# Side-chain swaps in a minibinder against a CheW-like domain-containing protein

Target, a CheW-like domain-containing protein: MAGRLYLQFRLGADRYALDVHDVIEVLPLPALKRLPEAPAWVAGLYAHRGELLPVLDLSQLAFGHSAPRRTSTRLVLVRYRVDAQAIEQHLGLILEQATHTLRRDPAAFRDYELDNGAARYLGPVLEDEQGLLQRVAVDQLLTDEARERLLRDAGSAA

Starting binder: MNFSFLGERLNIDPEKPLEIYKFLKKEHPEYIKKNGIKIEEDYDKEERDDYVIELLFPAALAPREDQEKQKKILRDFFKKHPEFSEKNQ

A model of the two together, with the target as the first chain:
Amino acid sequence: MAGRLYLQFRLGADRYALDVHDVIEVLPLPALKRLPEAPAWVAGLYAHRGELLPVLDLSQLAFGHSAPRRTSTRLVLVRYRVDAQAIEQHLGLILEQATHTLRRDPAAFRDYELDNGAARYLGPVLEDEQGLLQRVAVDQLLTDEARERLLRDAGSAA
Amino acid sequence: MNFSFLGERLNIDPEKPLEIYKFLKKEHPEYIKKNGIKIEEDYDKEERDDYVIELLFPAALAPREDQEKQKKILRDFFKKHPEFSEKNQ
Repeated sequence: MAGRLYLQFRLGADRYALDVHDVIEVLPLPALKRLPEAPAWVAGLYAHRGELLPVLDLSQLAFGHSAPRRTSTRLVLVRYRVDAQAIEQHLGLILEQATHTLRRDPAAFRDYELDNGAARYLGPVLEDEQGLLQRVAVDQLLTDEARERLLRDAGSAA
Repeated sequence: MNFSFLGERLNIDPEKPLEIYKFLKKEHPEYIKKNGIKIEEDYDKEERDDYVIELLFPAALAPREDQEKQKKILRDFFKKHPEFSEKNQ
């Protein structure tokens, strides 16, 4: 079947799609090193192959409550770039029910003029047999302030 | 293509998803069946990287009790078949 491959996950009852080309690795949810004075949606740090990665709790970011720690909740490591010229950096995401891939035509996702408010990382929407599926844009997950705090070498010009 | 999962790194030729599928299906049909993997003869060759990912990702998405078994299947398979490892491209 033609189409692009996505990692499906949920935040509560709502379905989301992440382009698998953004994904480095999917792991069971480990213990994380807590980061003092970080926003609530920063779950902590994870050591991966000699690199410390900030980990985001997307349920906390989007809806203000922590993702349930079930066996289907995964740590998903992703490639992050603030723009096309930026150096690739790495983030962890806590994603609920990140246990399936699906193949969908990217043109079938439509902008229904949804007002996502401050949630710029929420993209266009596709309807399938299970209901609505919304894309998530990794490059929109962090504000400039959060990016500079969490990924300190990305914006340090001065 | 370097593919990392569950603490393993596999250097996989992104140009051969159908061949990898056929050999993996023949040698480890339980892995293919359990994970619902299917690559058609007429797969879109412009998307072949995605098909390589589809072959491997199910091991990382599997229930925790199955992950080490599926990791071992993939590790042993690619060790047996160095022709499916990426050469300089």

All structures and binding effects here were computed, not measured.

## Step 1: L6→Q + F57→K + A62→L

Incorporating L6→Q + F57→K + A62→L was predicted to reduce affinity. These swaps changed two binder loops and put a charge on helix 3 at position 57. Neither design could be placed reliably on the target, so contacts offered no explanation.

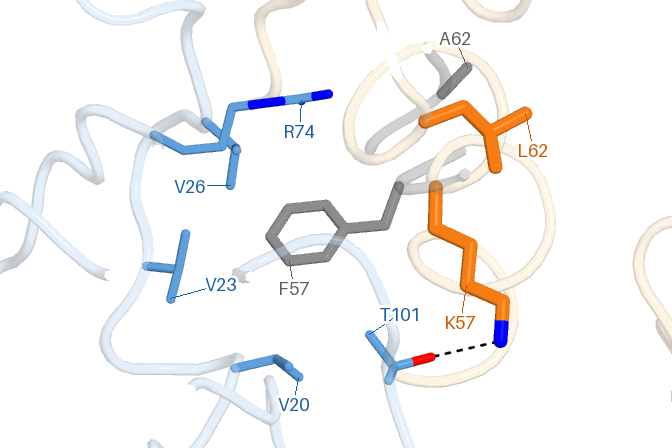
F57→K and A62→L near target V20, V26 and R74, with old side chains gray, new ones orange and target residues blue. Only one of the repeated predictions is pictured each time, with dashes for its possible hydrogen bonds; some don't hold up in repeat predictions, and the text doesn't count them.

## Step 2: F57→L

In the F57→L mutant, predicted binding was enhanced, making it the baseline. The binder now docked convincingly, with L57 against target V26 and T101. Leucine probably fitted a hydrophobic spot too tight for phenylalanine.

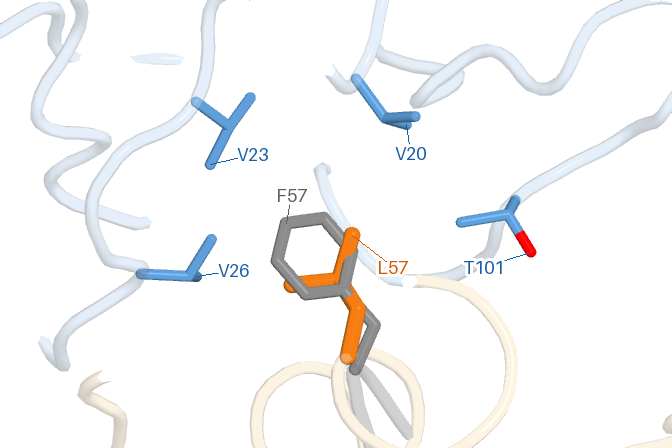
F57→L beside target V20, V23, V26 and T101.

## Step 3: E40→M

The E40→M variant looked neither better nor worse than the baseline in the predictions and was dropped. Neither side chain at this loop position kept contact with the target.

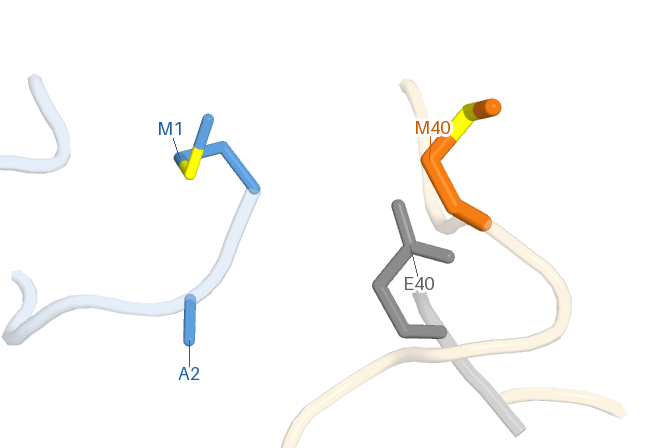
E40→M with target M1 and A2.

## Step 4: A60→Q

Relative to the baseline, A60→Q made a better predicted binder and was kept. This helix 3 position retained its backbone hydrogen bond to target R74, while glutamine reached target V26, packing there and hydrogen-bonding to its backbone. That reach may have outweighed the packing lost at binder S4 and L57.

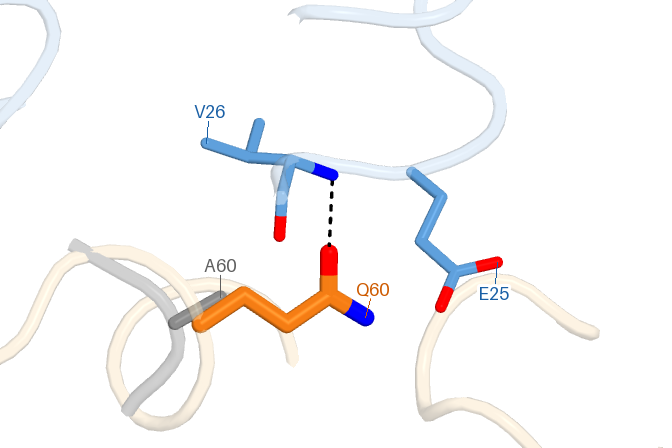
A60→Q beside target E25 and V26.

## Step 5: F5→L

F5→L versus the baseline was computed as equivalent, so F5 stayed. Its ring, on strand 1, had rested on target I24, while leucine found no lasting contact. That packing apparently contributed little.

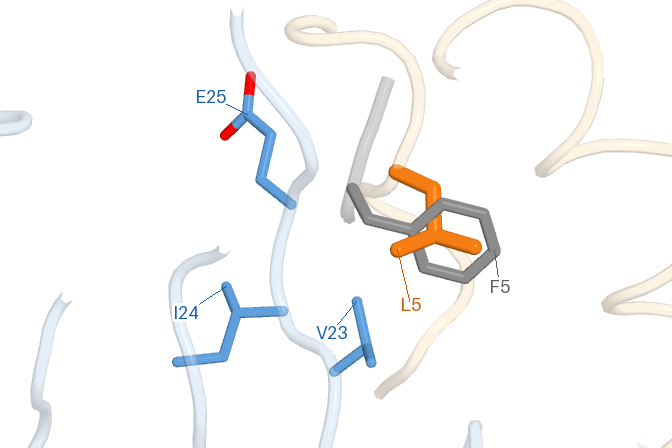
F5→L near target V23, I24 and E25.

## Step 6: D49→E + I53→K + Q60→A

Incorporating D49→E + I53→K + Q60→A, all on helix 3, did not alter predicted affinity, and the baseline stood. D49 had only grazed target H21, and E49 held no contact. I53 had packed against target L5, V20 and H21, whereas lysine leaned on V20 and hydrogen-bonded to the backbone of V20, H21 and V23. Possibly offsetting this, Q60's bond to target V26 disappeared, and binder D50 let go of target R4 and L5.

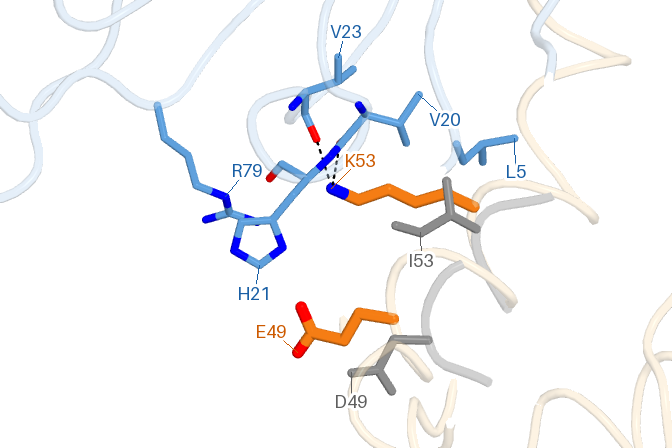
I53→K and D49→E with target L5, V20, H21 and V23.

## Step 7: I53→K

With I53→K alone, modelled binding was preserved, leaving the baseline unchanged. Lysine traded packing against target L5 and H21 for hydrogen bonds to the backbone of V20 and V23. Its amine suits backbone carbonyls, but nearby positive target R79 and a lost salt bridge between binder D50 and target R4 may have cancelled the benefit.

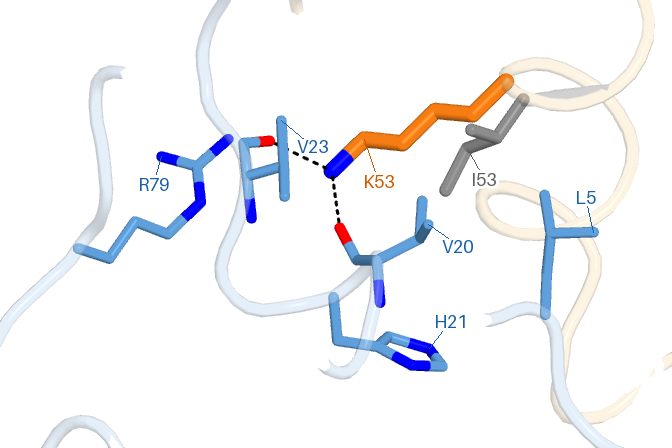
I53→K among target V20, V23 and R79.

## Step 8: F5→W + E47→R + D50→K

The F5→W + E47→R + D50→K variant looked like a far worse binder in the predictions and was rejected. On helix 3, D50 had formed salt bridges with target R4 and R103 and hydrogen bonds with H21 and the L5 backbone. Loop residue E47 had bonded to the backbone of target A2.

Afterwards the binder shifted: R47 and K50 both lay against target H21, near R4 and R79 respectively, and W5 only brushed target E25. Charge repulsion was a plausible cause, though no swap was isolated.

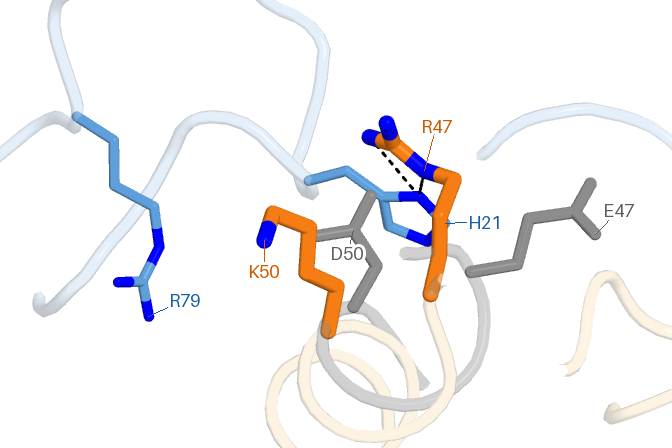
D50→K and E47→R near target H21 and R79, with the old binder overlaid on the new pose.

## Step 9: G7→D

Relative to the baseline, G7→D gave an equivalent predicted binder and was not kept. A salt bridge to target R49 replaced this loop's backbone hydrogen bond to the same residue, apparently an even trade.

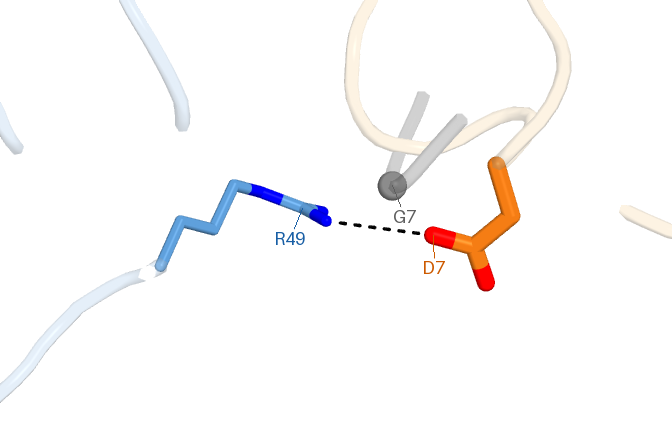
G7→D beside target R49, with the old binder overlaid on the new pose.

## Step 10: L57→N

Against the baseline, L57→N was computed as far weaker and discarded. Leucine had only lightly touched target V20, V26 and T101, yet with asparagine no reliable binding position remained. The two are similar in size, which pointed to polarity as the problem.

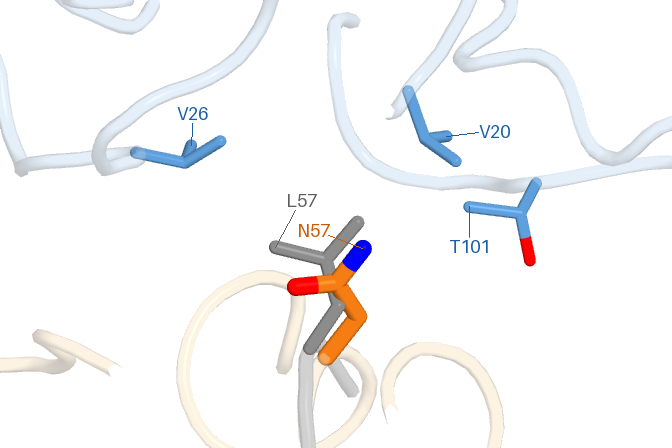
L57→N with target V20, V26 and T101.

## Step 11: M1→S + E47→Y + D50→I

Incorporating M1→S + E47→Y + D50→I sharply reduced predicted affinity, so the baseline held. Binder position 1 had no stable contact either way, and Y47 skimmed target G3 and R4 instead of bonding to A2. I50 packed against target L5 and H21 but lacked aspartate's salt bridges and hydrogen bonds. Losing those probably hurt, although the swaps could not be separated.

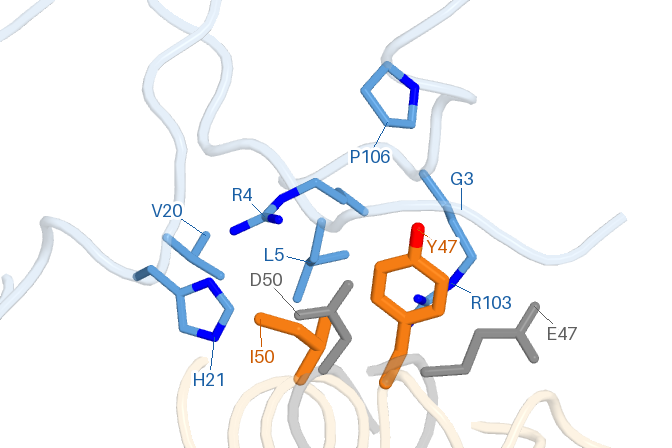
D50→I and E47→Y near target R4, L5, H21 and R103.

## Step 12: F5→L + I53→K + Q60→A

In the F5→L + I53→K + Q60→A mutant, predicted binding was enhanced, and all three swaps entered the baseline. Binder position 5 left target I24 and grazed E25, K53 bonded to the backbone of target V20, and A60 kept only its backbone bond to target R74. Elsewhere, binder S4 gained contacts with target E25 and R49, and binder R9 settled against R49.

Neither F5→L nor I53→K had helped alone, and alanine had earlier lost to glutamine, so the benefit seemed to depend on the combination.

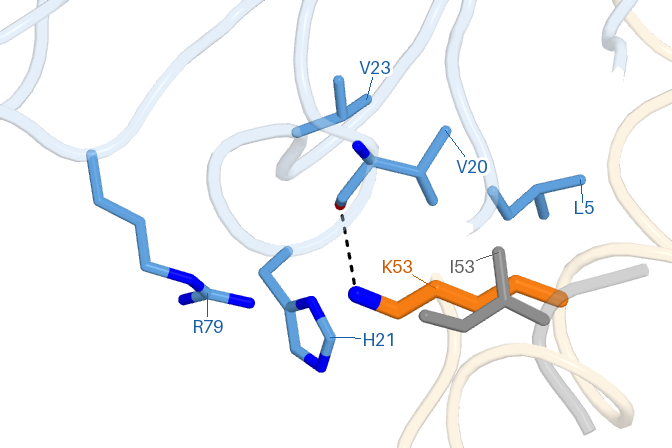
I53→K with target L5, V20, H21 and R79.

## Step 13: G7→Y + L57→N

The G7→Y + L57→N variant looked far worse than the baseline in the modelling and was set aside. G7's backbone had bonded to target E25 and L57 had packed against target V20, but the variant had no dependable placement. L57→N alone had already done similar damage, leaving tyrosine's effect unknown.

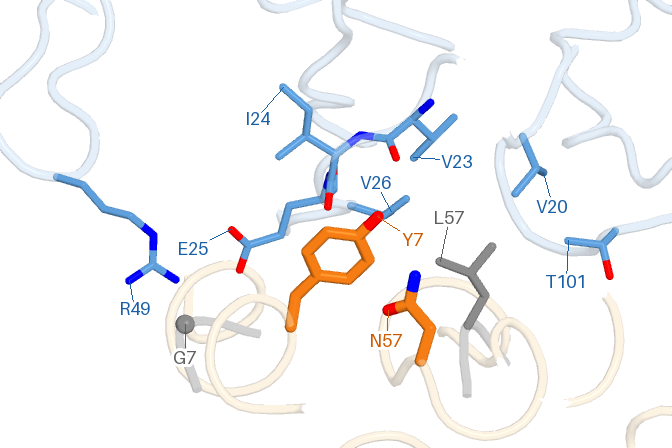
G7→Y and L57→N near target V20, E25 and T101, with the variant overlaid on the earlier pose.

## Step 14: S4→N + E47→N

Relative to the baseline, S4→N + E47→N made a better predicted binder, and both were carried forward. On strand 1, N4 kept serine's contacts with target E25 and R49 and added a hydrogen bond to the I24 backbone. N47 exchanged a salt bridge with target R4 for a bond to the G3 backbone. Amides pair well with exposed backbone, and either swap could have supplied the gain.

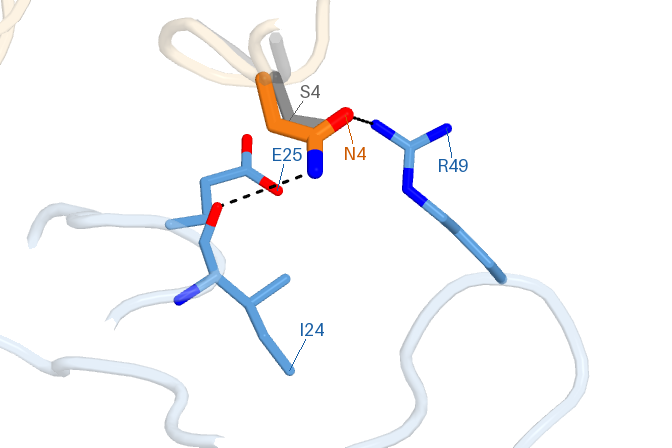
S4→N beside target I24, E25 and R49.

## Step 15: G7→D

G7→D versus this baseline came out weaker in the predictions, so glycine stayed. Unlike in step 9, aspartate formed no salt bridge and merely brushed target E25 and L27. Glycine's backbone bond to E25 and binder N4's bond to target I24 both vanished, which may explain why a once neutral swap now carried a cost.

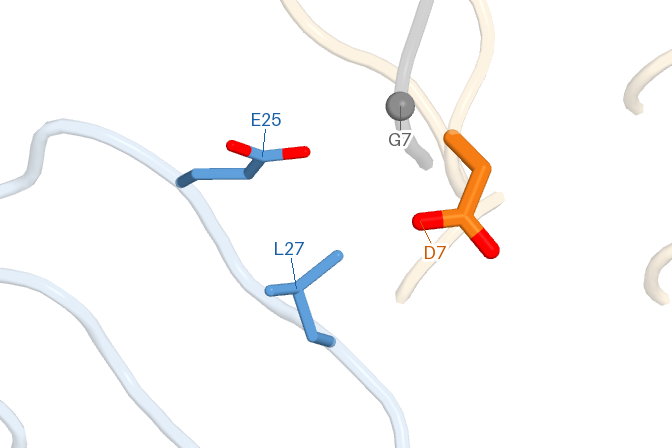
G7→D near target E25 and L27.

## Step 16: R64→Y

Incorporating R64→Y left predicted affinity about the same, and arginine was retained. On helix 4, tyrosine kept the packing against target P28, added T71 and R74, and bonded to the T73 backbone. The contacts did not explain why this brought no gain.

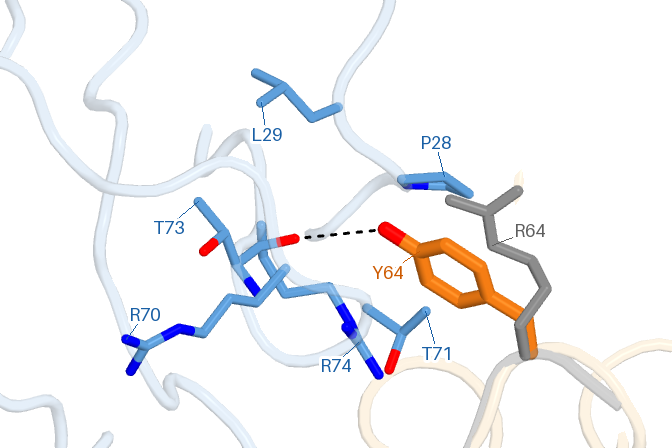
R64→Y among target P28, T71, T73 and R74.

## Step 17: L61→D

In the L61→D mutant, predicted binding was greatly diminished, and the swap was rejected. From helix 3, leucine had nestled among target L7, V26, T99 and H100, its backbone bonded to R74. With aspartate the binder no longer docked reliably, probably because burying a charge there was costly.

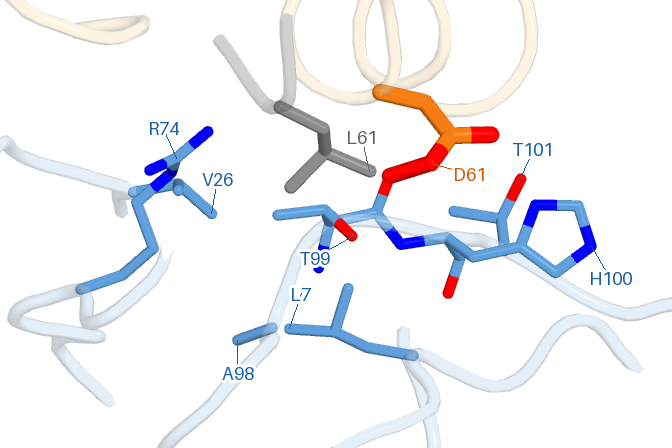
L61→D with target L7, V26, T99 and H100.

## What this target wants from a binder

The best design came from step 14 and was predicted to bind far better than the start. It carried S4→N + F5→L + E47→N + I53→K + F57→L.

Final binder: MNFNLLGERLNIDPEKPLEIYKFLKKEHPEYIKKNGIKIEEDYDKENRDDYVKELLLPAALAPREDQEKQKKILRDFFKKHPEFSEKNQ

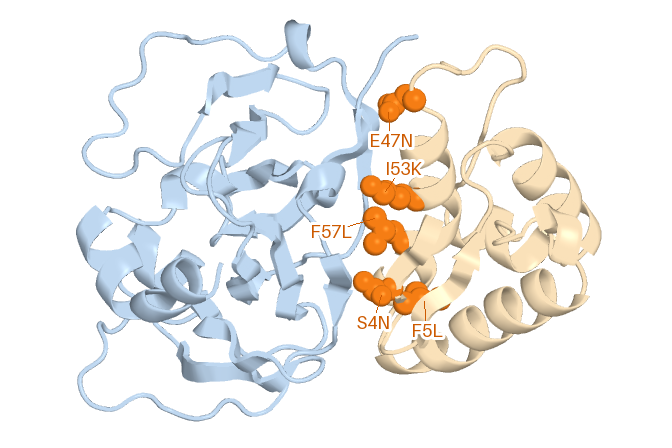
The final complex, with the target pale blue, the binder pale orange and side chains that differ from the start as orange spheres.

The predictions favored an interface built on binder helix 3, with leucine at 57 against target V20 and T101 and leucine at 61 against target L7 and V26. They also favored keeping aspartate at 50, bonded to the backbone of target L5, although it was only ever replaced alongside other swaps. Binder E54, never varied, supplied the final salt bridge to target R103.

Around that core, the favored design relied on hydrogen bonds involving backbone: asparagines at binder 4 and 47 reached target I24 and G3, the main chain at 6 and 7 met target E25, and that at 60 to 62 met target R74. Leucine at 5 and lysine at 53 came out ahead only in combination, while swaps at 40 and 64 made little difference.

The predictions argued against phenylalanine or asparagine at 57, aspartate at 61, and sets of swaps that made 47 and 50 basic or bulky and hydrophobic. Aspartate at 7 was also disfavored once the neighboring backbone bonds had formed.